A nanobody against an Enterobacterales toxin

The starting design was a nanobody (VHH) modelled against a toxin from Enterobacterales, possibly one domain of a larger protein. Everything reported here, structures and binding outcomes alike, came from prediction and not from measurement. Numbering is sequential along each chain and follows no antibody scheme.

Target sequence: MYKLSGKAVEDFRGIYDYTLGKFGEEQADRYTDSLGIFLDTLSQMPEIGQDYDAIPEVKKIAFRFHTVYYVIRVDDILIARILHQLMEPRRHW

Starting nanobody: QVQLVETGGGLVQPGGSLRLSCTASGFISSNDFMTWYRQAPGKQRELVAVIIPSTGRTNYTDSVRGRFTISRDNTKNMVYLQMNSLKPEDTAVYYCNVASEPSWGQGTQVTVSS

Predicted complex (target, then binder):
Amino acid sequence: MYKLSGKAVEDFRGIYDYTLGKFGEEQADRYTDSLGIFLDTLSQMPEIGQDYDAIPEVKKIAFRFHTVYYVIRVDDILIARILHQLMEPRRHW
Amino acid sequence: QVQLVETGGGLVQPGGSLRLSCTASGFISSNDFMTWYRQAPGKQRELVAVIIPSTGRTNYTDSVRGRFTISRDNTKNMVYLQMNSLKPEDTAVYYCNVASEPSWGQGTQVTVSS
């Protein structure tokens, strides 16, 4: 099980809106559906991600063109941000 | 789209070994990870092992850690699960998949019995 932070909800919506505008509804649906399934699978074995040295307890993992930043909690993972791989992460946290 | 076929299951005695293979057809993103799941009768499908193809990082559920090894042969587009020191509780249908894929293949039956 995963949960999105308030900022991650905005990140997810932004990914959908960008993909919709650039590539259309079918591509936006497929990319965000795939991202949602990926996050659910990640939540089942979250230790696979790499430690994000800049912030204690935060892990990161790539999915296609984005980096997912998350925290492992007792019963779930909290997705903190979903940022495009070309973005400077500290500027957007 | 990816199509995945599992092979290598069978009947084995406790303490024995099996090697499962997963053959993938189609494209697998380097940023998606490969998985093995298993489903015992009357139970929910559970994640057993994962590998990130691009880095080779792996992880396992606690019940198989130290006994099972996931690996990949990128030249053959194959993923393996080496299962050693098998126990009756490992009896299940085993499935491979990619992390972002919603659909499942037929699986391969592993039965550990004396």
């Amino acid at each position: 099980m995963y949960k999105l932070s308030g900022k991650a909800v905005e990140d997810f919506r932004g990914i959908y809106d960008y993909t919709l505008g650039k590539f259309g509804e079918e591509q936006a649906d497929r990319y965000t559906d795939s991202l949602g399934i990926f996050l659910d699978t990640l939540s089942q074995m979250p230790e696979i991600g790499q430690d994000y040295d800049a912030i204690p307890e935060v892990k990161k993992i790539a999915f296609r063109f984005h980096t997912v930043y998350y925290v492992i909690r007792v019963d779930d993972i909290l997705i903190a941000r979903i940022l495009h791989q070309l973005m400077e992460p500290r500027r957007h946290w | 789209q990816v199509q995945l076929v599992e092979t290598g299951g069978g009947l084995v005695q406790p303490g024995g070994s099996l090697r499962l293979s997963c053959t993938a057809s189609g494209f697998i993103s380097s940023n998606d990870f490969m998985t093995w799941y298993r489903q015992a009768p009357g139970k929910q499908r559970e994640l057993v092992a994962v590998i990130i193809p691009s880095t080779g990082r792996t992880n396992y559920t606690d019940s198989v850690r130290g006994r099972f090894t996931i690996s990949r042969d990128n030249t053959k587009n194959m993923v393996y699960l080496q299962m050693n020191s098998l126990k009756p509780e490992d009896t299940a249908v085993y499935y491979c998949n990619v992390a972002s894929e919603p659909s499942w293949g037929q699986g391969t039956q592993v039965t550990v019995s004396s």

The binder sat across a largely hydrophobic patch of helix, loop and strand. In CDR1, N31 touched target A62 and hydrogen-bonded to the backbone of target R64, while F33 lay against target F38, T41, L42 and I61. Framework L47 met target Q44 and M45. From CDR2, V50, I52, R57 and N59 together covered target M45, I48, G49 and I61. From CDR3, A99, S100 and P102 reached target S34, I37, F38, T41 and F63.

The first trial, R57Y, was predicted to leave the binder holding the target far less tightly than the starting design did. This CDR2 arginine had rested on target I48 and hydrogen-bonded to the backbone of I48 and G49. With tyrosine, no reliable complex emerged, suggesting that those backbone groups need arginine's long reach and multiple donors.

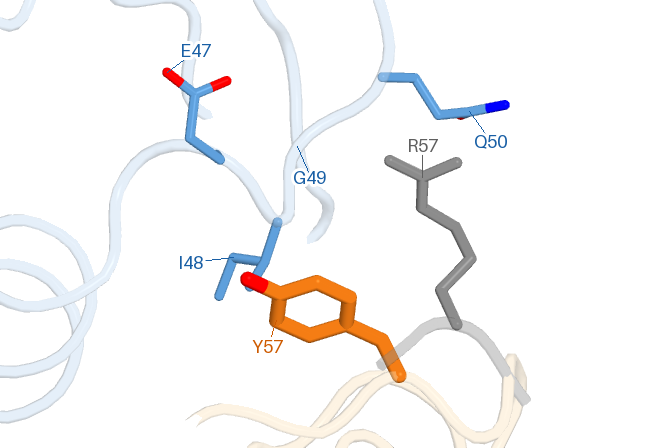
R57Y beside target E47, I48, G49 and Q50, with the old side chain gray, the new one orange and target residues blue. In every panel, a dashed line is a polar contact in that particular model; the discussion ignores those that don't recur across predictions.

In trial 2, A99W in CDR3 made for a much worse predicted binder. The alanine had tucked against target F38 and T41, with its backbone hydrogen-bonded to T41. The variant could not be placed confidently, presumably because so close an approach leaves no room for an indole.

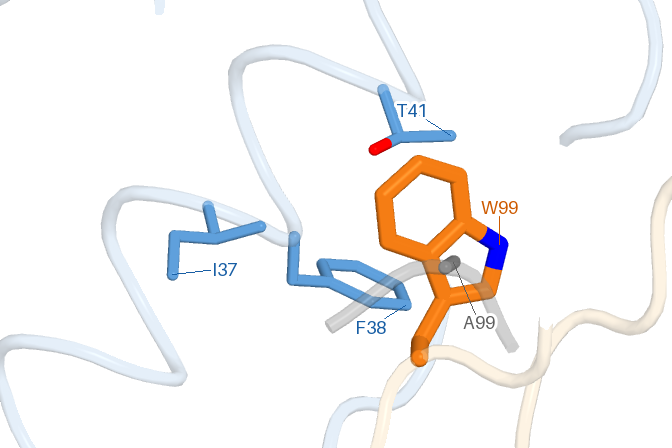
A99W, laid onto the earlier pose, with target I37, F38 and T41.

With N59I and A99L together in trial 3, predicted binding dropped steeply. Binder N59 had touched target M45, and A99 had lain against target F38 and T41, but no convincing pose remained. Crowding at 99 would fit the tryptophan result, though the two mutations could not be separated.

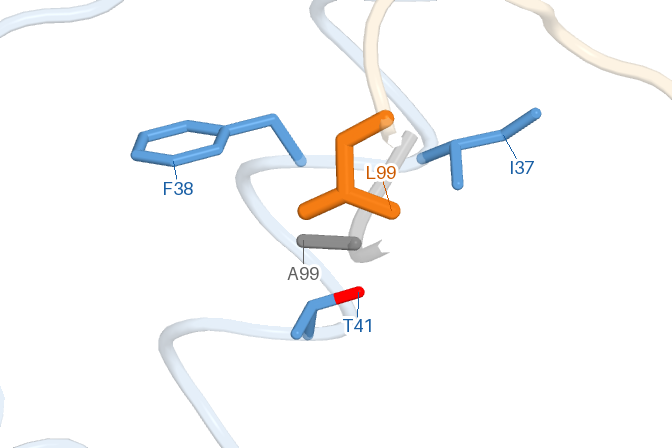
A99L with target I37, F38 and T41.

Trial 4, N59S, tightened the modelled binding. Where the CDR2 asparagine had touched only target M45, serine also met E47 and I48 and hydrogen-bonded to E47. The smaller side chain may have let this edge settle closer. This became the best design so far.

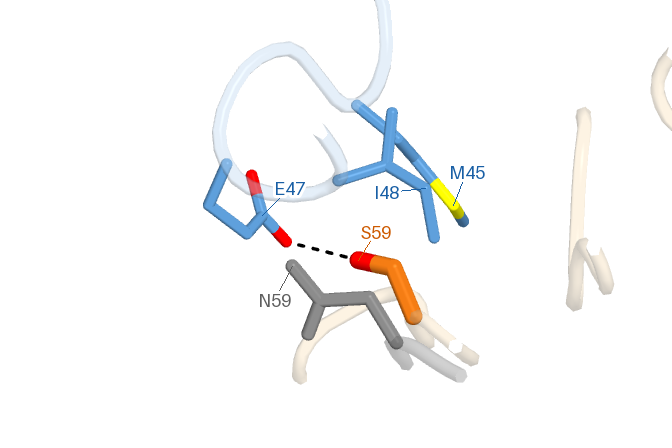
N59S with target M45, E47 and I48.

V50F, in trial 5, gave a far poorer binder in the prediction. The CDR2 valine had nestled against target M45 and I48, and phenylalanine yielded no dependable pose. A ring suits such greasy neighbours chemically, so size was the likely problem.

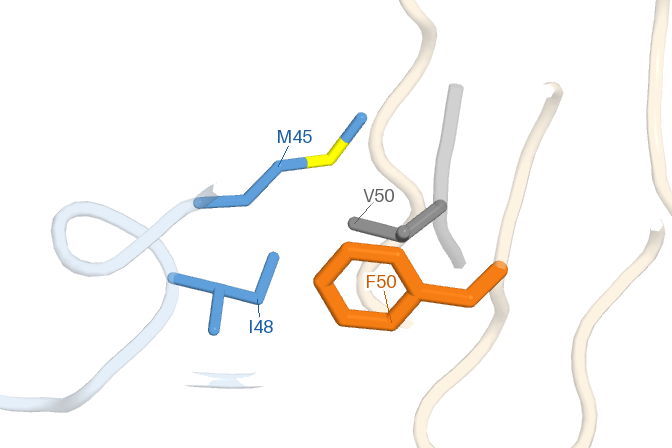
V50F with target M45 and I48.

With S59P in trial 6, computed binding fell sharply. Proline kept target M45 and I48 but lost E47, hydrogen bond included, and the pose shifted. Binder Y37 and L47 made new contacts at target T41 and Q44, while N31 left target A62 and F33 left target T41 and L42. Proline's constrained backbone may have unseated the binder.

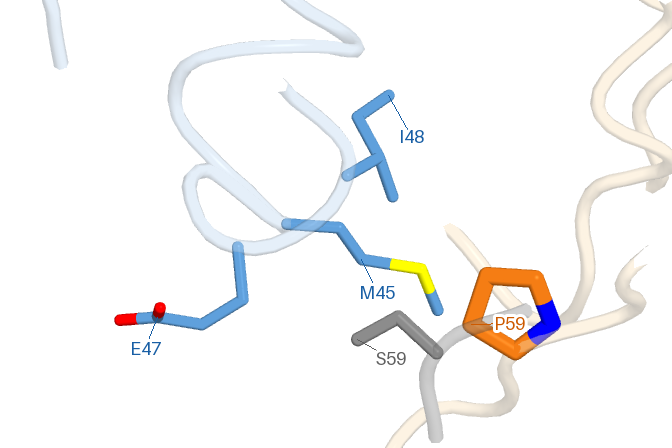
S59P with target M45, E47 and I48.

Trial 7 combined N31D and S59N and was expected to weaken binding greatly. No trustworthy pose survived, whereas binder N31 had touched target A62 and F63 and bonded to the R64 backbone, and S59 had bonded to target E47. Since S59N merely restored the starting residue, N31D was the likely culprit: aspartate cannot donate a hydrogen bond as the amide can.

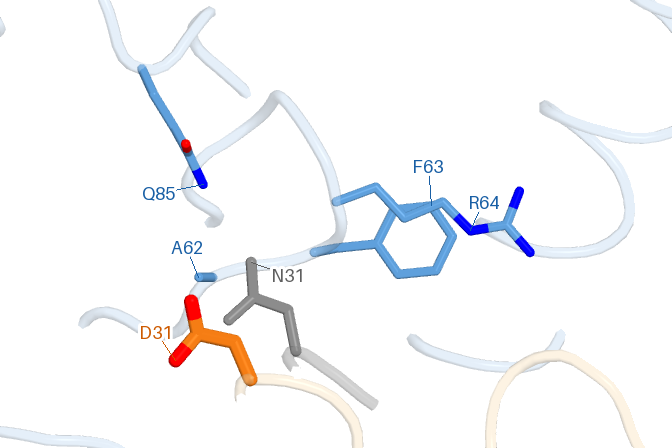
N31D with target A62, F63, R64 and Q85.

In trial 8, F33M made for a better predicted binder. Methionine kept the ring's contacts with target F38, T41, L42 and I48, giving up I61. Binder N31 gained contact with target R64 and A99 recovered its backbone bond to target T41, although S59 lost target E47. A flexible hydrophobe may have seated the neighbouring loops better. The mutation was carried forward.

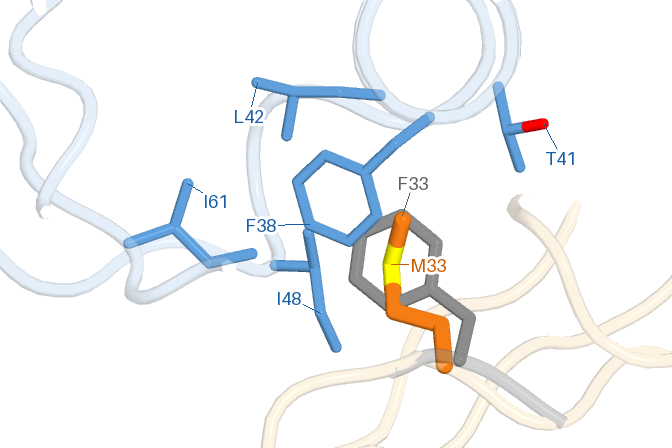
F33M with target F38, T41, L42, I48 and I61.

With S29D and D32E in trial 9, predicted binding went down. Both CDR1 positions were marginal: 29 lost its glancing touch on target R64, and 32 went from grazing target F38 to grazing F63 and R64. New contacts formed at target T41 and S34, but binder N31 lost its side-chain bond to the R64 backbone and M33 left target L42. The pair seemed to disturb the loop without gaining a salt bridge.

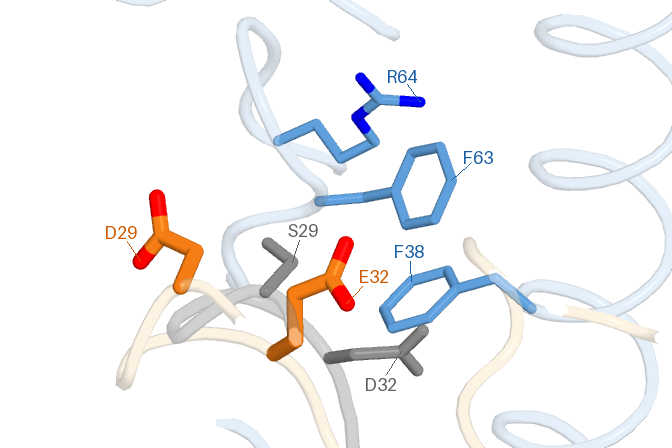
S29D and D32E with target F38, F63 and R64.

Trial 10, I52F, was predicted to leave the binder gripping more tightly. The CDR2 ring kept isoleucine's contacts with target I48 and I61 and extended to A62. That extra reach along the strand plausibly helped in this setting, and the variant became the best design so far.

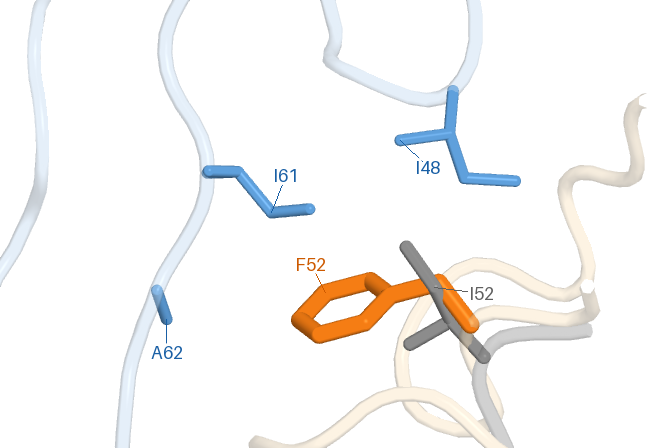
I52F with target I48, I61 and A62.

F52L, in trial 11, produced a worse binder in the model. Leucine still touched target I48 and I61 but fell short of A62, and binder N31 lost its backbone-to-backbone bond with target R64. Here the ring may have helped hold CDR1 against the target.

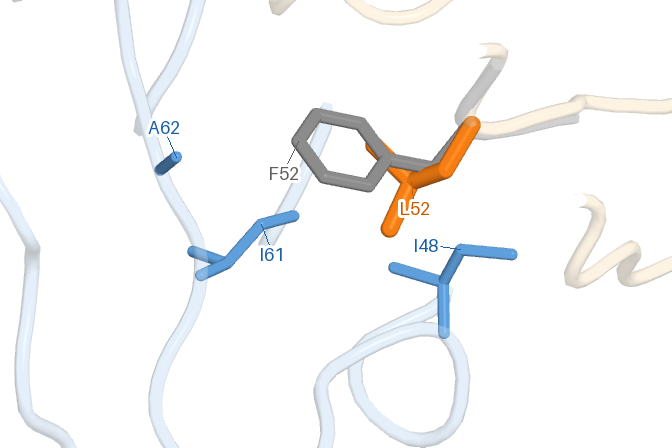
F52L with target I48, I61 and A62.

With P102E in trial 12, predicted binding stayed about where it was. Glutamate lay against target I37 as the CDR3 proline had, presumably using its aliphatic stem. A salt bridge appeared between binder D32 and target R64 without evident benefit, and the mutation was not adopted.

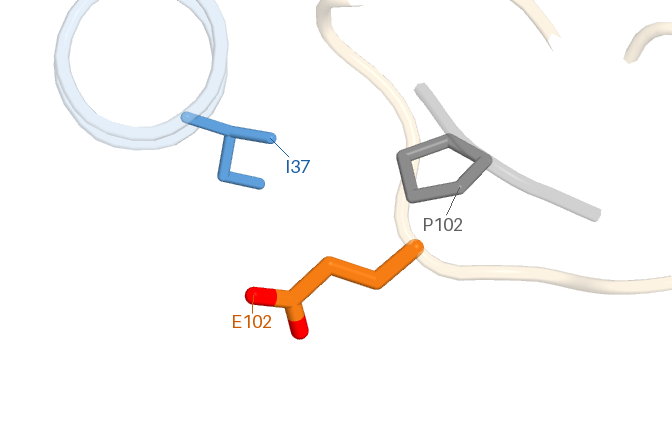
P102E with target I37.

Trial 13, N31Q, loosened the modelled binding drastically. The asparagine had been touching target A62, F63 and R64, bonding to the R64 backbone through both its side chain and its main chain. Glutamine offered the same amide one carbon farther out yet gave no credible pose, so length apparently mattered as well as chemistry.

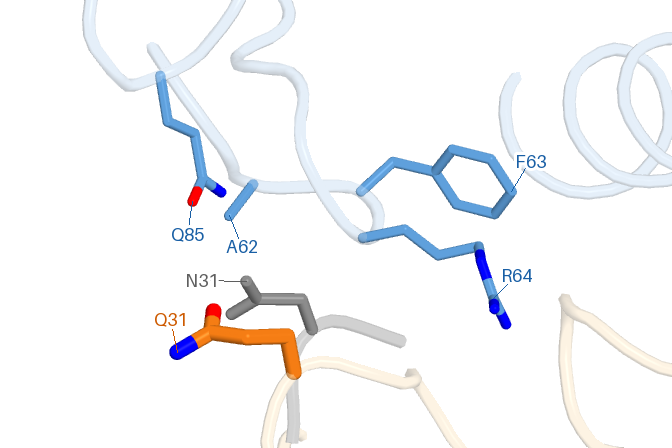
N31Q with target A62, F63, R64 and Q85.

In trial 14, P53I with P102E made for a better predicted binder. Position 53 in CDR2 had no lasting target contact before or after, and 102 stayed on target I37. Binder A99 gained target F38, while M33 lost target T41 and L42 and F52 lost target I48, which hardly explained the gain. Because P102E alone had been neutral, P53I or the combination was implicated, perhaps through loop shape. Both were carried forward.

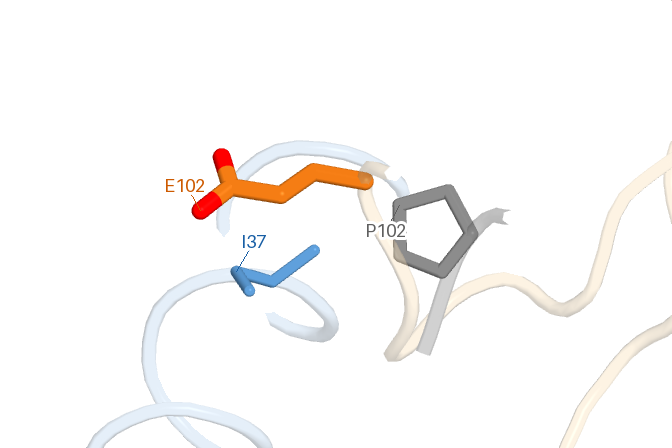
P102E with target I37.

With F52Y in trial 15, computed binding held roughly level. Phenylalanine had touched target I61 and A62; tyrosine touched I48 and I61 and hydrogen-bonded to the A62 backbone, while binder R57 lost target Q50. The exchange looked even, and phenylalanine stayed.

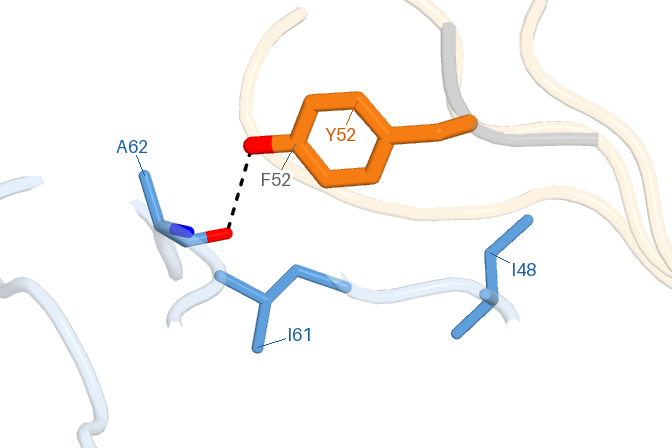
F52Y with target I48, I61 and A62.

Trial 16, F52I, was expected to leave binding about as tight as in the best design so far. Isoleucine traded target A62 for I48, and binder M33 picked up target I61. Binder R57 left target Q50 and approached the like charge of target K59. The ring's earlier advantage thus seemed to depend on its surroundings, which now included I53 and E102. Phenylalanine was retained.

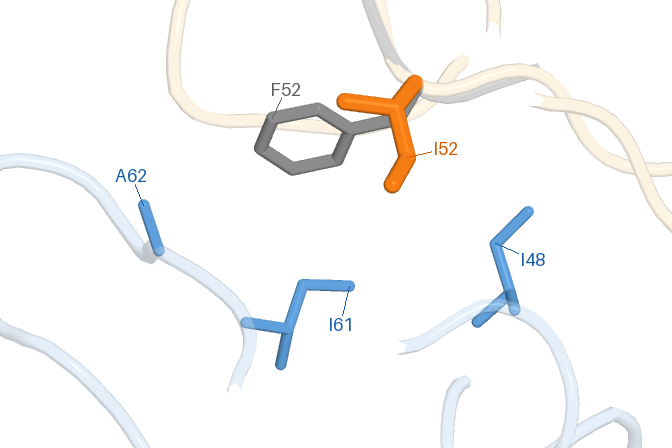
F52I with target I48, I61 and A62.

R57M, in trial 17, made a far worse binder by prediction. Methionine touched target I48 but lost arginine's contact with Q50 and its bonds to the I48 and G49 backbone. Binder S59 also left target I48, and A99 left target F38. As with tyrosine, the missing guanidinium was the likely cause.

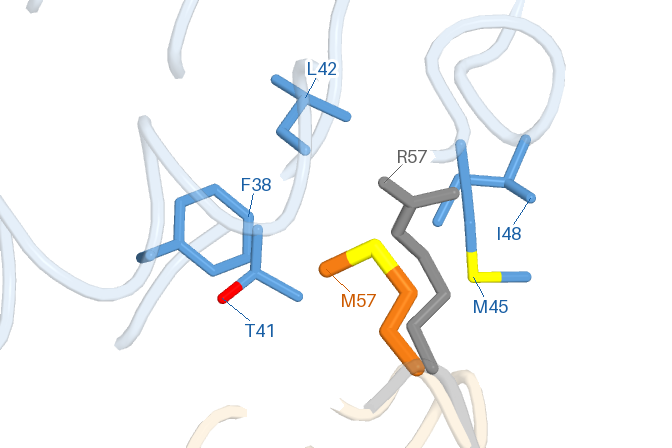
R57M, with the old binder laid onto the new pose, near target F38, T41, L42, M45 and I48.

With T58W in trial 18, expected binding scarcely moved. Both residues only brushed target I48, so this CDR2 side chain probably pointed away from the interface. Threonine stayed.

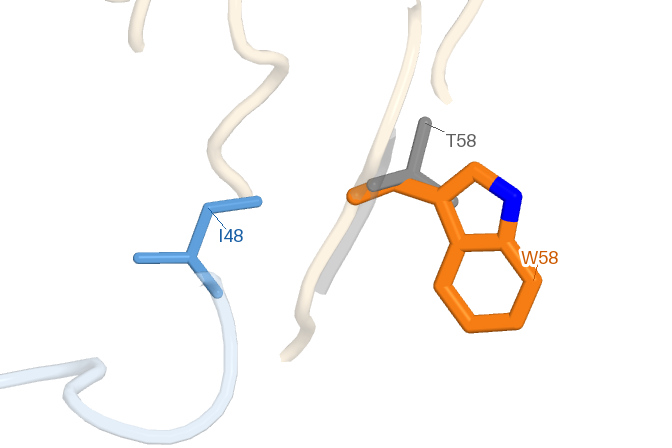
T58W with target I48.

Trial 19, D32Y, was predicted to leave the binder holding the target less tightly. The aspartate had come to rest against target F38 and F63, whereas tyrosine found no stable contact. Binder M33, F52 and R57 gained contacts, but S59 left target I48, and N31 lost target F63 and its main-chain bond to R64. The bulkier residue may have displaced CDR1.

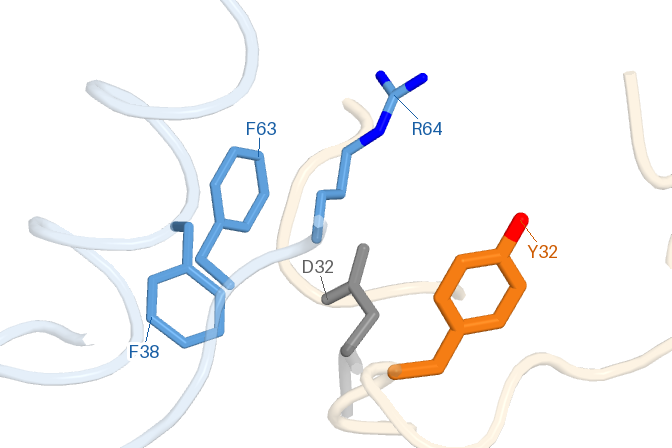
D32Y with target F38, F63 and R64.

The best design overall came from trial 14 and carried F33M, I52F, P53I, N59S and P102E. Its interface was confidently modelled, and its predicted binding was far better than the starting design's.

Final nanobody: QVQLVETGGGLVQPGGSLRLSCTASGFISSNDMMTWYRQAPGKQRELVAVIFISTGRTSYTDSVRGRFTISRDNTKNMVYLQMNSLKPEDTAVYYCNVASEESWGQGTQVTVSS

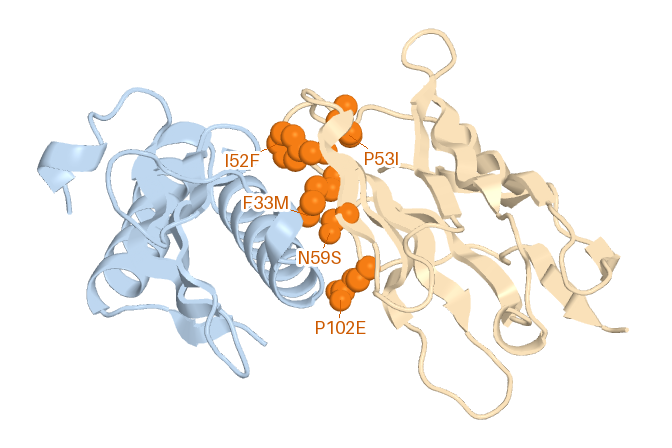
The final complex, with the target pale blue, the binder pale orange and side chains that differ from the start as orange spheres.

For this target, the predictions favored a close hydrophobic fit between two sets of backbone hydrogen bonds. Those came from binder N31, at target R64, and binder R57, at target I48 and G49; every replacement tried at either position fared badly. Between them, the models preferred methionine at binder 33 against target F38 and I48, compact valine at 50 against target M45 and I48, and alanine at 99 against target F38 and T41. Binder 52, over target I61, accepted phenylalanine, tyrosine or isoleucine in the final setting, while leucine had done worse earlier. Serine at 59 and aspartate at 32 suited the edges, isoleucine at 53 with glutamate at 102 helped as a pair, and 58 tolerated bulk. The predictions argued against large side chains at 32, 50 and 99, proline at 59, and any change that pulled N31 or R57 off the target's backbone.